# Substitutions in a minibinder against a DUF2383 domain-containing protein

The target is a DUF2383 domain-containing protein from Acetivibrio.

Target sequence: MENTVVNELNTVLKGEHMAVESYDRFIHMVEDDRVKEEFQKILDDHKRHVKLLEKRIEELGGEPKEDLGFAGVMANAKLAMRTMGDKKTIDLVKQAYDGEGKGIAMVKEIIKGDLDDESAKLMQDILAKEHEHLFNINRIIEELEELN

Starting binder sequence: SDDDRAFKLKRGLRDLAYIHAYQPLPEAERTISELSARRLEVLEEAADIVLDLAERGELDGPGISEADLEFYRSLREITRRARARK

Backbone model:
Amino acid sequence: MENTVVNELNTVLKGEHMAVESYDRFIHMVEDDRVKEEFQKILDDHKRHVKLLEKRIEELGGEPKEDLGFAGVMANAKLAMRTMGDKKTIDLVKQAYDGEGKGIAMVKEIIKGDLDDESAKLMQDILAKEHEHLFNINRIIEELEELN
Amino acid sequence: SDDDRAFKLKRGLRDLAYIHAYQPLPEAERTISELSARRLEVLEEAADIVLDLAERGELDGPGISEADLEFYRSLREITRRARARK
């Protein structure tokens, strides 16, 4: 079935769209310029992943899914509203950490599937970058916890 | 709190796994040398836990080989030496 690989890539693409939306929102909410700068680098990585996934899905004859829908937008808005106050920065950074961890878990499961070599290579590259994001976000968490 | 400590250790275990998965030892040594004293402390604790469980036969997983354990031993030594320099 051609759409097994396309469906799995679209599942990853959906996650990348959610990451783009989440990081864009986090950047607007965070007041610490160093955290904004790091989150911007991570956002740019996720935007690049969106483009790579869209291209790969089209190469496989599939249609990239772009629409998170109204429910997805509302869920992100509700999450952003719940994280306010002085603890807002570290809580947002911990949410970003959790989100990347969930992305890693999803990609690891998809890699176990029956992917063609080019799609598998893309998944490995995304996975490596998501691990790098966790490493860098942990630096931020540790720095913020030290200021307590 | 117990939740904060558990989360900190989880992040240390993930740092350890990241270094193991993506960095050969010379790169790992550079990465570890640049970590803060607090991150090094957590990283060493994570390495100790993994190695203690493995040496007692209580750690089991398809991704843990003898070569992996030797790499973790190297990371622990590198981390201890980096801590001594702080």
């Amino acid at each position: 079935m051609e759409n097994t690989v396309v469906n799995e890539l679209n599942t990853v693409l959906k996650g990348e769209h959610m990451a783009v939306e989440s990081y864009d929102r986090f950047i607007h909410m965070v007041e610490d310029d160093r955290v904004k700068e790091e989150f911007q680098k991570i956002l740019d990585d996720h935007k690049r992943h969106v483009k790579l996934l869209e291209k790969r899905i089209e190469e496989l004859g599939g249609e990239p899914k772009e629409d998170l829908g109204f429910a997805g937008v509302m869920a992100n808005a509700k999450l952003a509203m719940r994280t306010m106050g002085d603890k807002k920065t570290i809580d947002l950074v911990k949410q970003a950490y959790d989100g990347e961890g969930k992305g890693i878990a999803m990609v690891k499961e998809i890699i176990k599937g029956d992917l063609d070599d080019e799609s598998a290579k893309l998944m490995q590259d995304i996975l490596a970058k998501e691990h790098e994001h966790l490493f860098n976000i942990n630096r931020i968490i540790e720095e913020l916890e030290e200021l307590n | 709190s117990d939740d904060d400590r558990a989360f900190k250790l989880k992040r240390g275990l993930r740092d350890l796994a990241y270094i193991h998965a993506y960095q050969p030892l010379p790169e790992a040594e550079r990465t570890i040398s640049e970590l803060s004293a607090r991150r090094l402390e957590v990283l060493e604790e994570a390495a100790d836990i993994v190695l203690d469980l493995a040496e007692r036969g209580e750690l089991d997983g398809p991704g843990i080989s003898e070569a992996d354990l030797e790499f973790y031993r190297s990371l622990r030594e590198i981390t201890r030496r980096a801590r001594a320099r702080k």

Every structure and outcome here reflects a computed prediction of the interface rather than a laboratory measurement.

## p.Arg14His

The starting binder is the first template, the design a candidate is built from and compared with. Its Arg14, in helix 1, rests against target Tyr97 and Leu134. Say we engineer in p.Arg14His: gain, loss or no real change in binding?

A predicted gain. His14 keeps the contact with Leu134 and trades Tyr97 for target His131, suggesting that a compact ring suits this patch better than a long, charged chain. This candidate becomes the template.

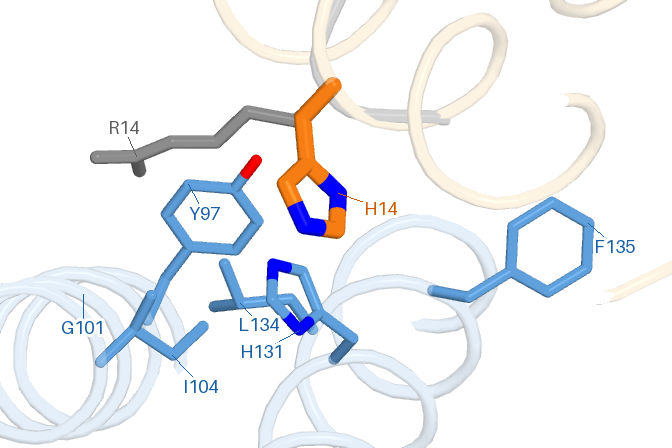
The p.Arg14His site near target Tyr97, His131 and Leu134, with the old side chain gray, the new one orange and target residues blue. Dashes in these pictures mark polar contacts in a single prediction; the text follows the consensus of the predictions, so the two can differ.

## p.Lys8Arg + p.Arg39Thr + p.Phe71Lys

Binder Lys8 in helix 1 grazes target Glu142 and Glu145, while Phe71 in helix 4 makes no lasting contact. Arg39 in helix 3 lies against target Phe135, Asn138, Arg139 and Glu142, hydrogen bonding to the Phe135 backbone. True or false: p.Lys8Arg + p.Arg39Thr + p.Phe71Lys would outperform the template.

True, it is predicted to bind better, and all three substitutions carry forward. Thr39 hydrogen bonds to target Glu142, Arg8 brushes Glu145, and Lys71 stays off the interface. Target Arg139 gains a salt bridge to binder Asp15 and contact with binder Leu35. Binder His14 gains a hydrogen bond to target His131, though binder Arg11 and Tyr22 lose polar contacts. Removing a positive charge beside Arg139 may help, but this candidate alone cannot assign credit.

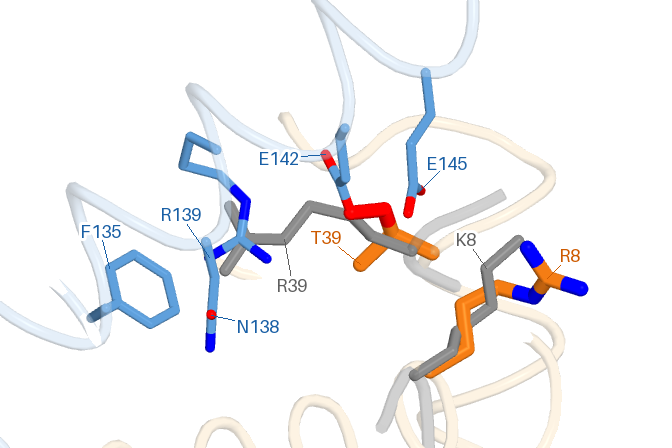
The p.Arg39Thr and p.Lys8Arg sites with target Phe135, Asn138, Arg139, Glu142 and Glu145.

## p.Ile64Val

Ile64 sits in a binder loop without a consistent target partner. What would you expect p.Ile64Val to do to binding strength, if anything?

Probably nothing, as the predictions are about level. Val64 also stays off the target, so trimming a carbon here seems unimportant. The template keeps Ile64.

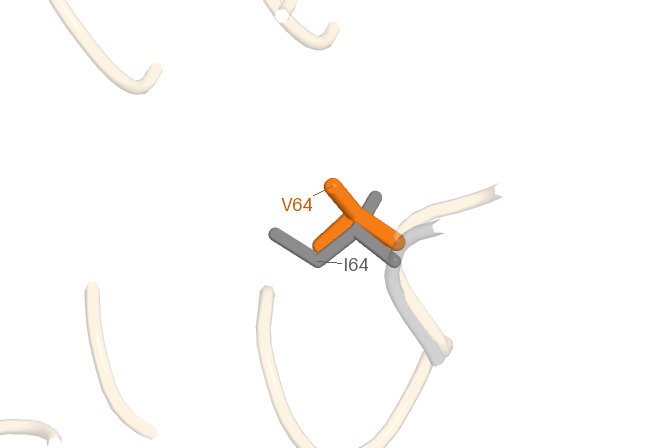
The p.Ile64Val site, with no target residue near enough to draw.

## p.Asp15His

Asp15, in binder helix 1, touches target Phe135, hydrogen bonds to Asn138 and forms a salt bridge with Arg139. Suppose someone swaps in p.Asp15His. Is that an upgrade for binding?

No, a large predicted downgrade, and Asp15 stays. The candidate cannot be placed reliably on the target, so its contacts are unknown. A bulkier, mostly neutral ring probably cannot replace a carboxylate that pairs with Arg139.

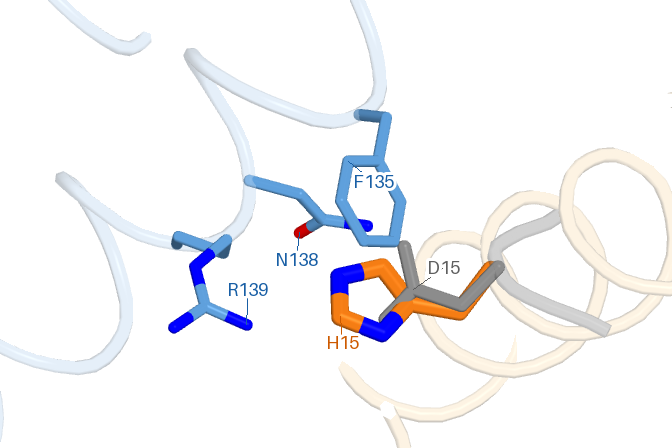
The p.Asp15His site with target Phe135, Asn138 and Arg139.

## p.His14Pro + p.Tyr22Phe + p.Arg38Asp

Binder His14 engages target His131 and Leu134, Tyr22 in helix 1 meets target Ala128 and His131, and Arg38 in helix 3 skims target Glu145 and Glu146. For p.His14Pro + p.Tyr22Phe + p.Arg38Asp, in which direction does binding move, if any?

Steeply downward in the prediction, with no dependable binding arrangement. Proline could distort helix 1, and Asp38 could repel the target's glutamates, but the effects cannot be separated. The template stands.

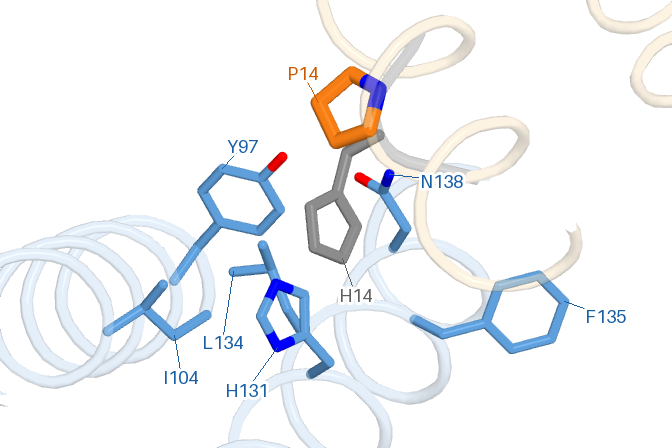
The p.His14Pro site with target Tyr97, His131, Leu134 and Phe135.

## p.Arg11Asn + p.Asp15Asn + p.Tyr18Phe

In binder helix 1, Arg11 lies along target Tyr97, Asn138 and Ile141 and pairs with Glu145. Asp15 engages target Phe135, Asn138 and Arg139, and Tyr18 covers target His131, Glu132 and Phe135. Would p.Arg11Asn + p.Asp15Asn + p.Tyr18Phe bind less well than the template?

Yes, it is predicted to bind far less well, and it is dropped. Its position on the target is uncertain. Neutralizing salt-bridging side chains is a plausible cause, although losing the tyrosine hydroxyl may also matter.

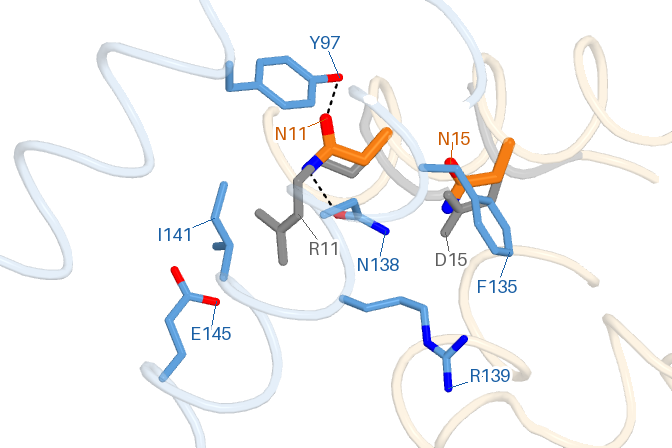
The p.Arg11Asn and p.Asp15Asn sites with target Tyr97, Asn138, Arg139 and Glu145.

## p.Thr31Val

Thr31, in binder helix 2, leans on target Phe135. Say we introduce p.Thr31Val: gain, loss or no real change?

No real change in predicted binding. Val31 meets the same ring with a similar branched shape, so the threonine hydroxyl appears dispensable. The template retains Thr31.

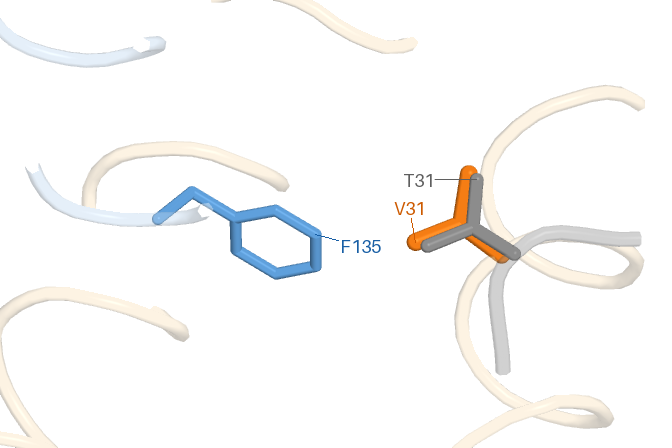
The p.Thr31Val site beside target Phe135.

## p.Arg11Tyr + p.Asp15Ser + p.Leu35Lys

Binder Arg11 and Asp15 form salt bridges with target Glu145 and Arg139, respectively, and Leu35, in a binder loop, also touches Arg139. True or false: p.Arg11Tyr + p.Asp15Ser + p.Leu35Lys would outperform the template.

False, it is expected to underperform badly, and the template holds. No trustworthy complex emerges. The candidate removes complementary charges and puts a lysine where it may repel Arg139, and any of these changes could contribute.

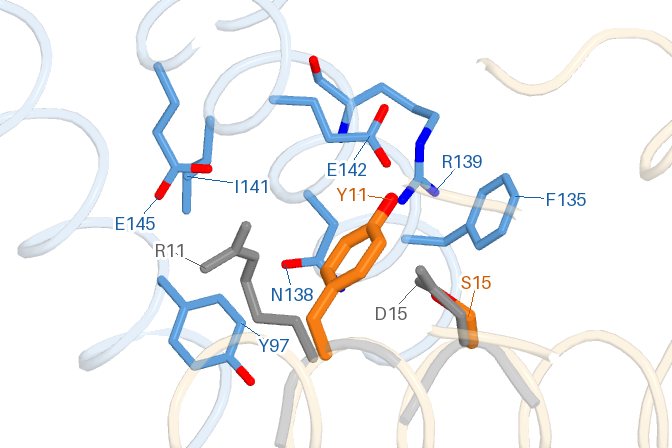
The p.Arg11Tyr and p.Asp15Ser sites, overlaid on the template's pose, with target Tyr97, Asn138, Arg139 and Glu145.

## p.Phe7Met

Phe7, early in binder helix 1, nestles against target Lys94, Tyr97 and Ile141. What, if anything, would you expect p.Phe7Met to do to binding?

Probably weaken it, and by a wide predicted margin. Met7 holds no steady contact with the target, which suggests that a flexible chain cannot stand in for the broad, rigid ring. Phe7 is kept.

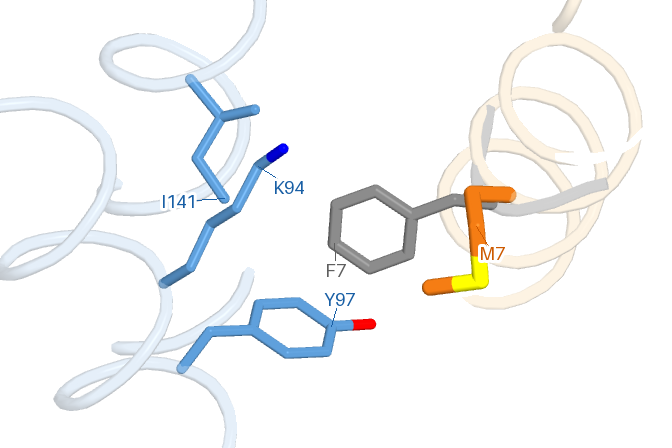
The p.Phe7Met site with target Lys94, Tyr97 and Ile141.

## p.Tyr22Val

Binder Tyr22 sits against target Ala128 and His131. Suppose someone swaps in p.Tyr22Val. Would that be an upgrade?

Yes, a predicted upgrade, and this candidate becomes the template. Val22 has no regular target partner, but binder Arg11 regains a hydrogen bond to target Asn138 and a salt bridge with Glu142, while binder Phe7 loses touch with target Ile141. The smaller side chain may let helix 1 settle differently, making the benefit indirect.

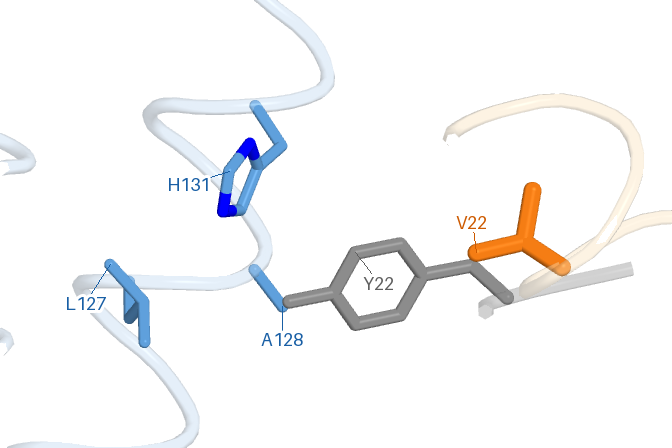
The p.Tyr22Val site with target Leu127, Ala128 and His131.

## p.Thr39Arg

Binder Thr39 touches and hydrogen bonds to target Glu142. For p.Thr39Arg, which restores the starting residue, what is the direction of any change in binding?

Downward: modelled binding deteriorates sharply, so Thr39 remains. Arg39 again reaches target Phe135, Asn138, Arg139 and Glu142, but Arg139 loses its interactions with binder Asp15 and Leu35. This lone reversal shows that threonine matters, probably because it leaves room for those interactions and avoids a like charge beside Arg139.

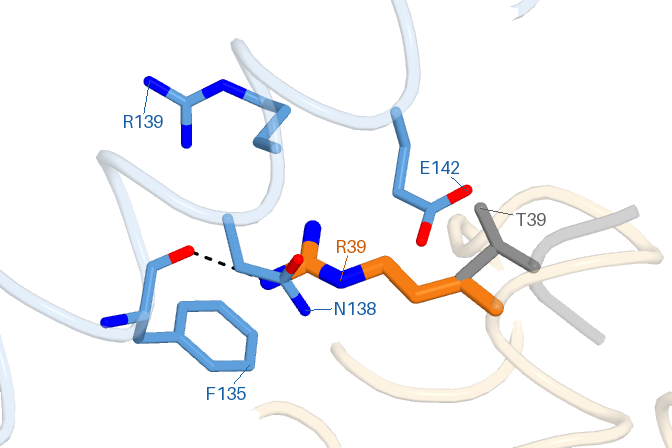
The p.Thr39Arg site with target Phe135, Asn138, Arg139 and Glu142.

## p.His14Gly

Binder His14 hydrogen bonds to target His131 and fits against it and Leu134. Would p.His14Gly bind less well than the template?

Yes, much less well in the prediction, and His14 stays. Gly14 only grazes target Tyr97. Binder Arg11 loses its salt bridge to target Glu142, binder Asp15 sits near that same negative charge, and binder Ser36 loses a hydrogen bond to target Glu146. Glycine removes the ring's contacts and may also loosen the helix.

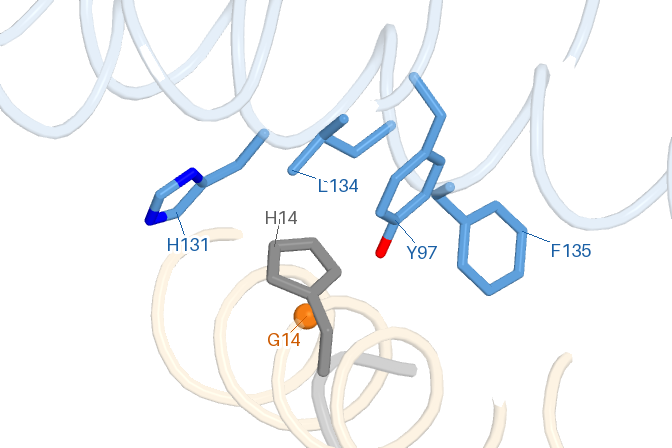
The p.His14Gly site with target Tyr97, His131, Leu134 and Phe135.

## p.Tyr18Arg

Binder Tyr18 lies across target His131, Glu132 and Phe135. Say we build in p.Tyr18Arg: gain, loss or no real change?

A heavy predicted loss, leaving the template unchanged. The candidate finds no convincing placement. Although arginine could in principle pair with Glu132, an aromatic face seems to suit the neighboring target rings better.

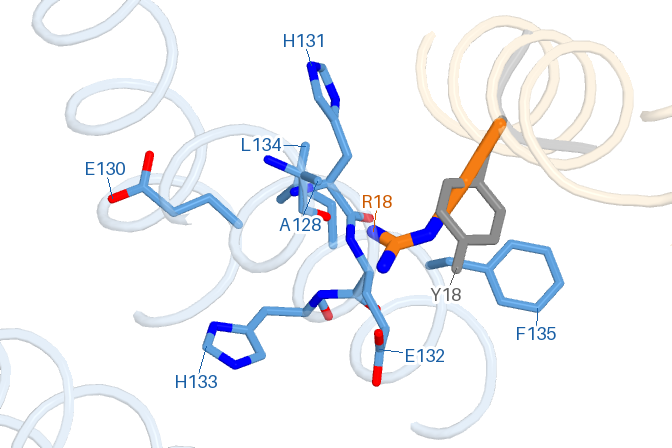
The p.Tyr18Arg site, overlaid on the template's pose, with target His131, Glu132 and Phe135.

## p.Arg38His

In the current template, binder Arg38 hydrogen bonds to the backbone of target Glu145. True or false: p.Arg38His would outperform the template.

False, it is predicted to underperform, and Arg38 is retained. His38 makes no sustained target contact, probably because it lacks arginine's reach and is less attracted to this acidic stretch.

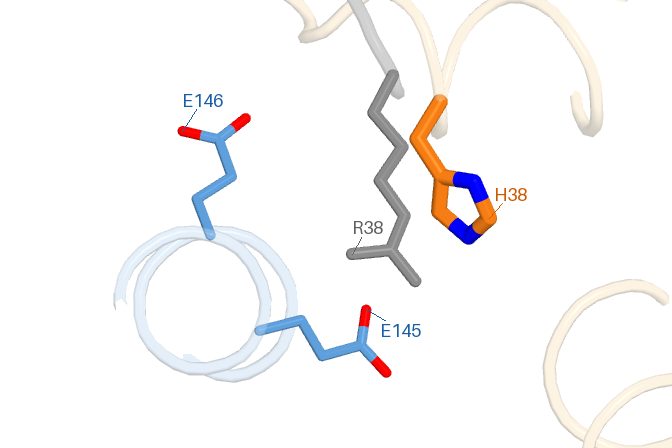
The p.Arg38His site with target Glu145 and Glu146.

## p.Asp15Ser

Binder Asp15 still touches target Phe135 and bonds with Asn138 and Arg139. What would you expect p.Asp15Ser alone to do to binding, if anything?

Probably weaken it, greatly so by the prediction. Ser15 keeps the Phe135 contact but neither the hydrogen bond nor the salt bridge. Target Glu142 loses its hydrogen bond to binder Thr39 and pairs with binder Arg8 and Arg38. These new salt bridges apparently cannot make up for the missing carboxylate, and Asp15 stays.

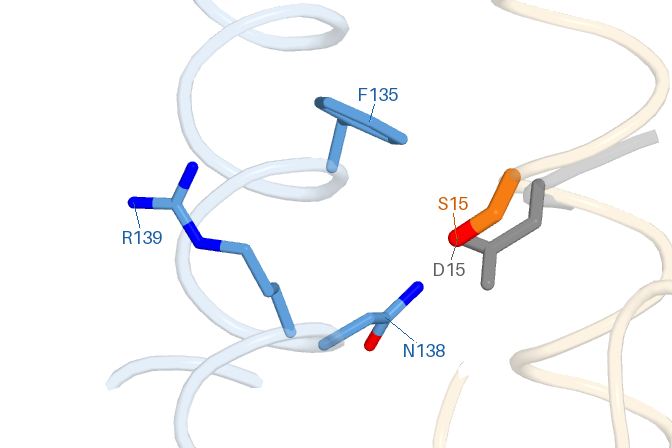
The p.Asp15Ser site with target Phe135, Asn138 and Arg139.

## p.Arg11Trp

Binder Arg11 now runs along target Tyr97, Asn138 and Ile141, hydrogen bonds to Asn138, and forms salt bridges with Glu142 and Glu145. Suppose someone swaps in p.Arg11Trp. Is that an upgrade?

No, a severe computed downgrade, with no well-defined complex. Tryptophan offers a large surface but no charge for the glutamates, and its rigid bulk may fit poorly. The template keeps Arg11.

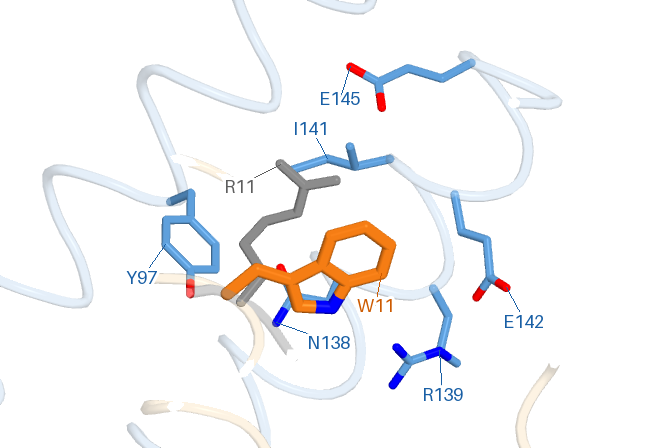
The p.Arg11Trp site with target Tyr97, Asn138, Ile141, Glu142 and Glu145.

## p.Arg8Lys

Binder Arg8 makes only glancing contact with target Glu145. For p.Arg8Lys, a return to the starting residue, which way does binding move, if at all?

Downward: predicted binding deteriorates greatly, so Arg8 stays. Lys8 brushes Glu145 just as lightly, while binder Asp15 comes near the like charge of target Glu142. That repulsion may contribute, but the contacts at position 8 do not explain so large a drop.

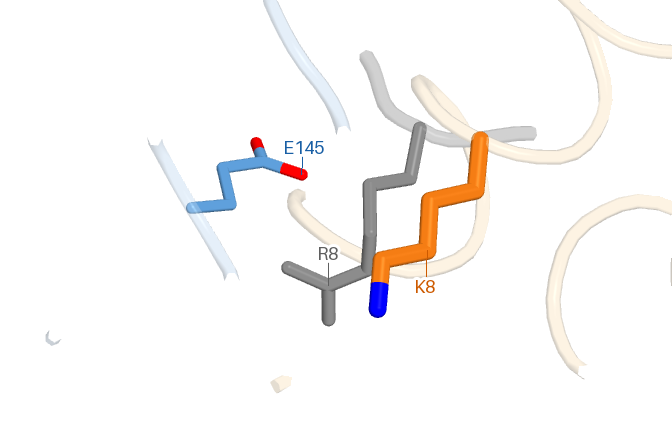
The p.Arg8Lys site beside target Glu145.

## p.Ser36Ala

Ser36, in a binder loop, hydrogen bonds to target Glu146. Would p.Ser36Ala bind less well than the template?

Yes, it is expected to bind far less well, and Ser36 remains. How the candidate would sit on the target is unresolved. Alanine lacks only the hydroxyl, which suggests that this group anchors the loop to Glu146 or helps shape it.

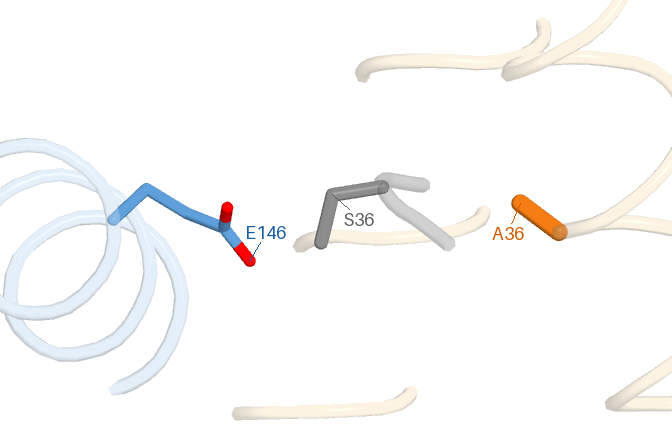
The p.Ser36Ala site, overlaid on the template's pose, with target Glu146.

## The resulting design and what the target wants

The best design carries p.Lys8Arg + p.Arg14His + p.Tyr22Val + p.Arg39Thr + p.Phe71Lys. It is predicted to bind far better than the starting binder, with a confidently modelled interface.

Final binder sequence: SDDDRAFRLKRGLHDLAYIHAVQPLPEAERTISELSARTLEVLEEAADIVLDLAERGELDGPGISEADLEKYRSLREITRRARARK

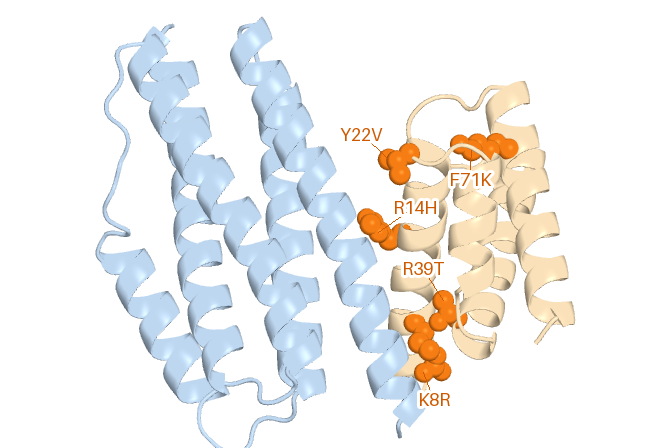
The whole final complex, with the target pale blue, the binder pale orange and side chains that differ from the start as orange spheres.

The predictions favor an interface carried mainly by binder helix 1. They prefer rings at Phe7 against target Lys94 and Tyr97, at His14 against target His131 and Leu134, and at Tyr18 against target His131, Glu132 and Phe135. Binder Ile19 and Thr31 also cover Phe135, and valine serves about equally at position 31.

They also favor matched polar partners: a long, positive Arg11 for target Asn138, Glu142 and Glu145, and a negative Asp15 for target Asn138 and Arg139. Small hydroxyl side chains at binder Ser36 and Thr39 suit target Glu146 and Glu142, respectively. Arginine is preferred at binder position 38, probably for its reach, and at position 8 for unclear reasons. At position 22, valine beats tyrosine despite giving up direct contact.

The changes to avoid, by these predictions, are removing the charges at binder positions 11 and 15, replacing the rings at 7, 14 and 18, deleting the hydroxyl at 36, and crowding target Arg139 with an arginine at binder position 39.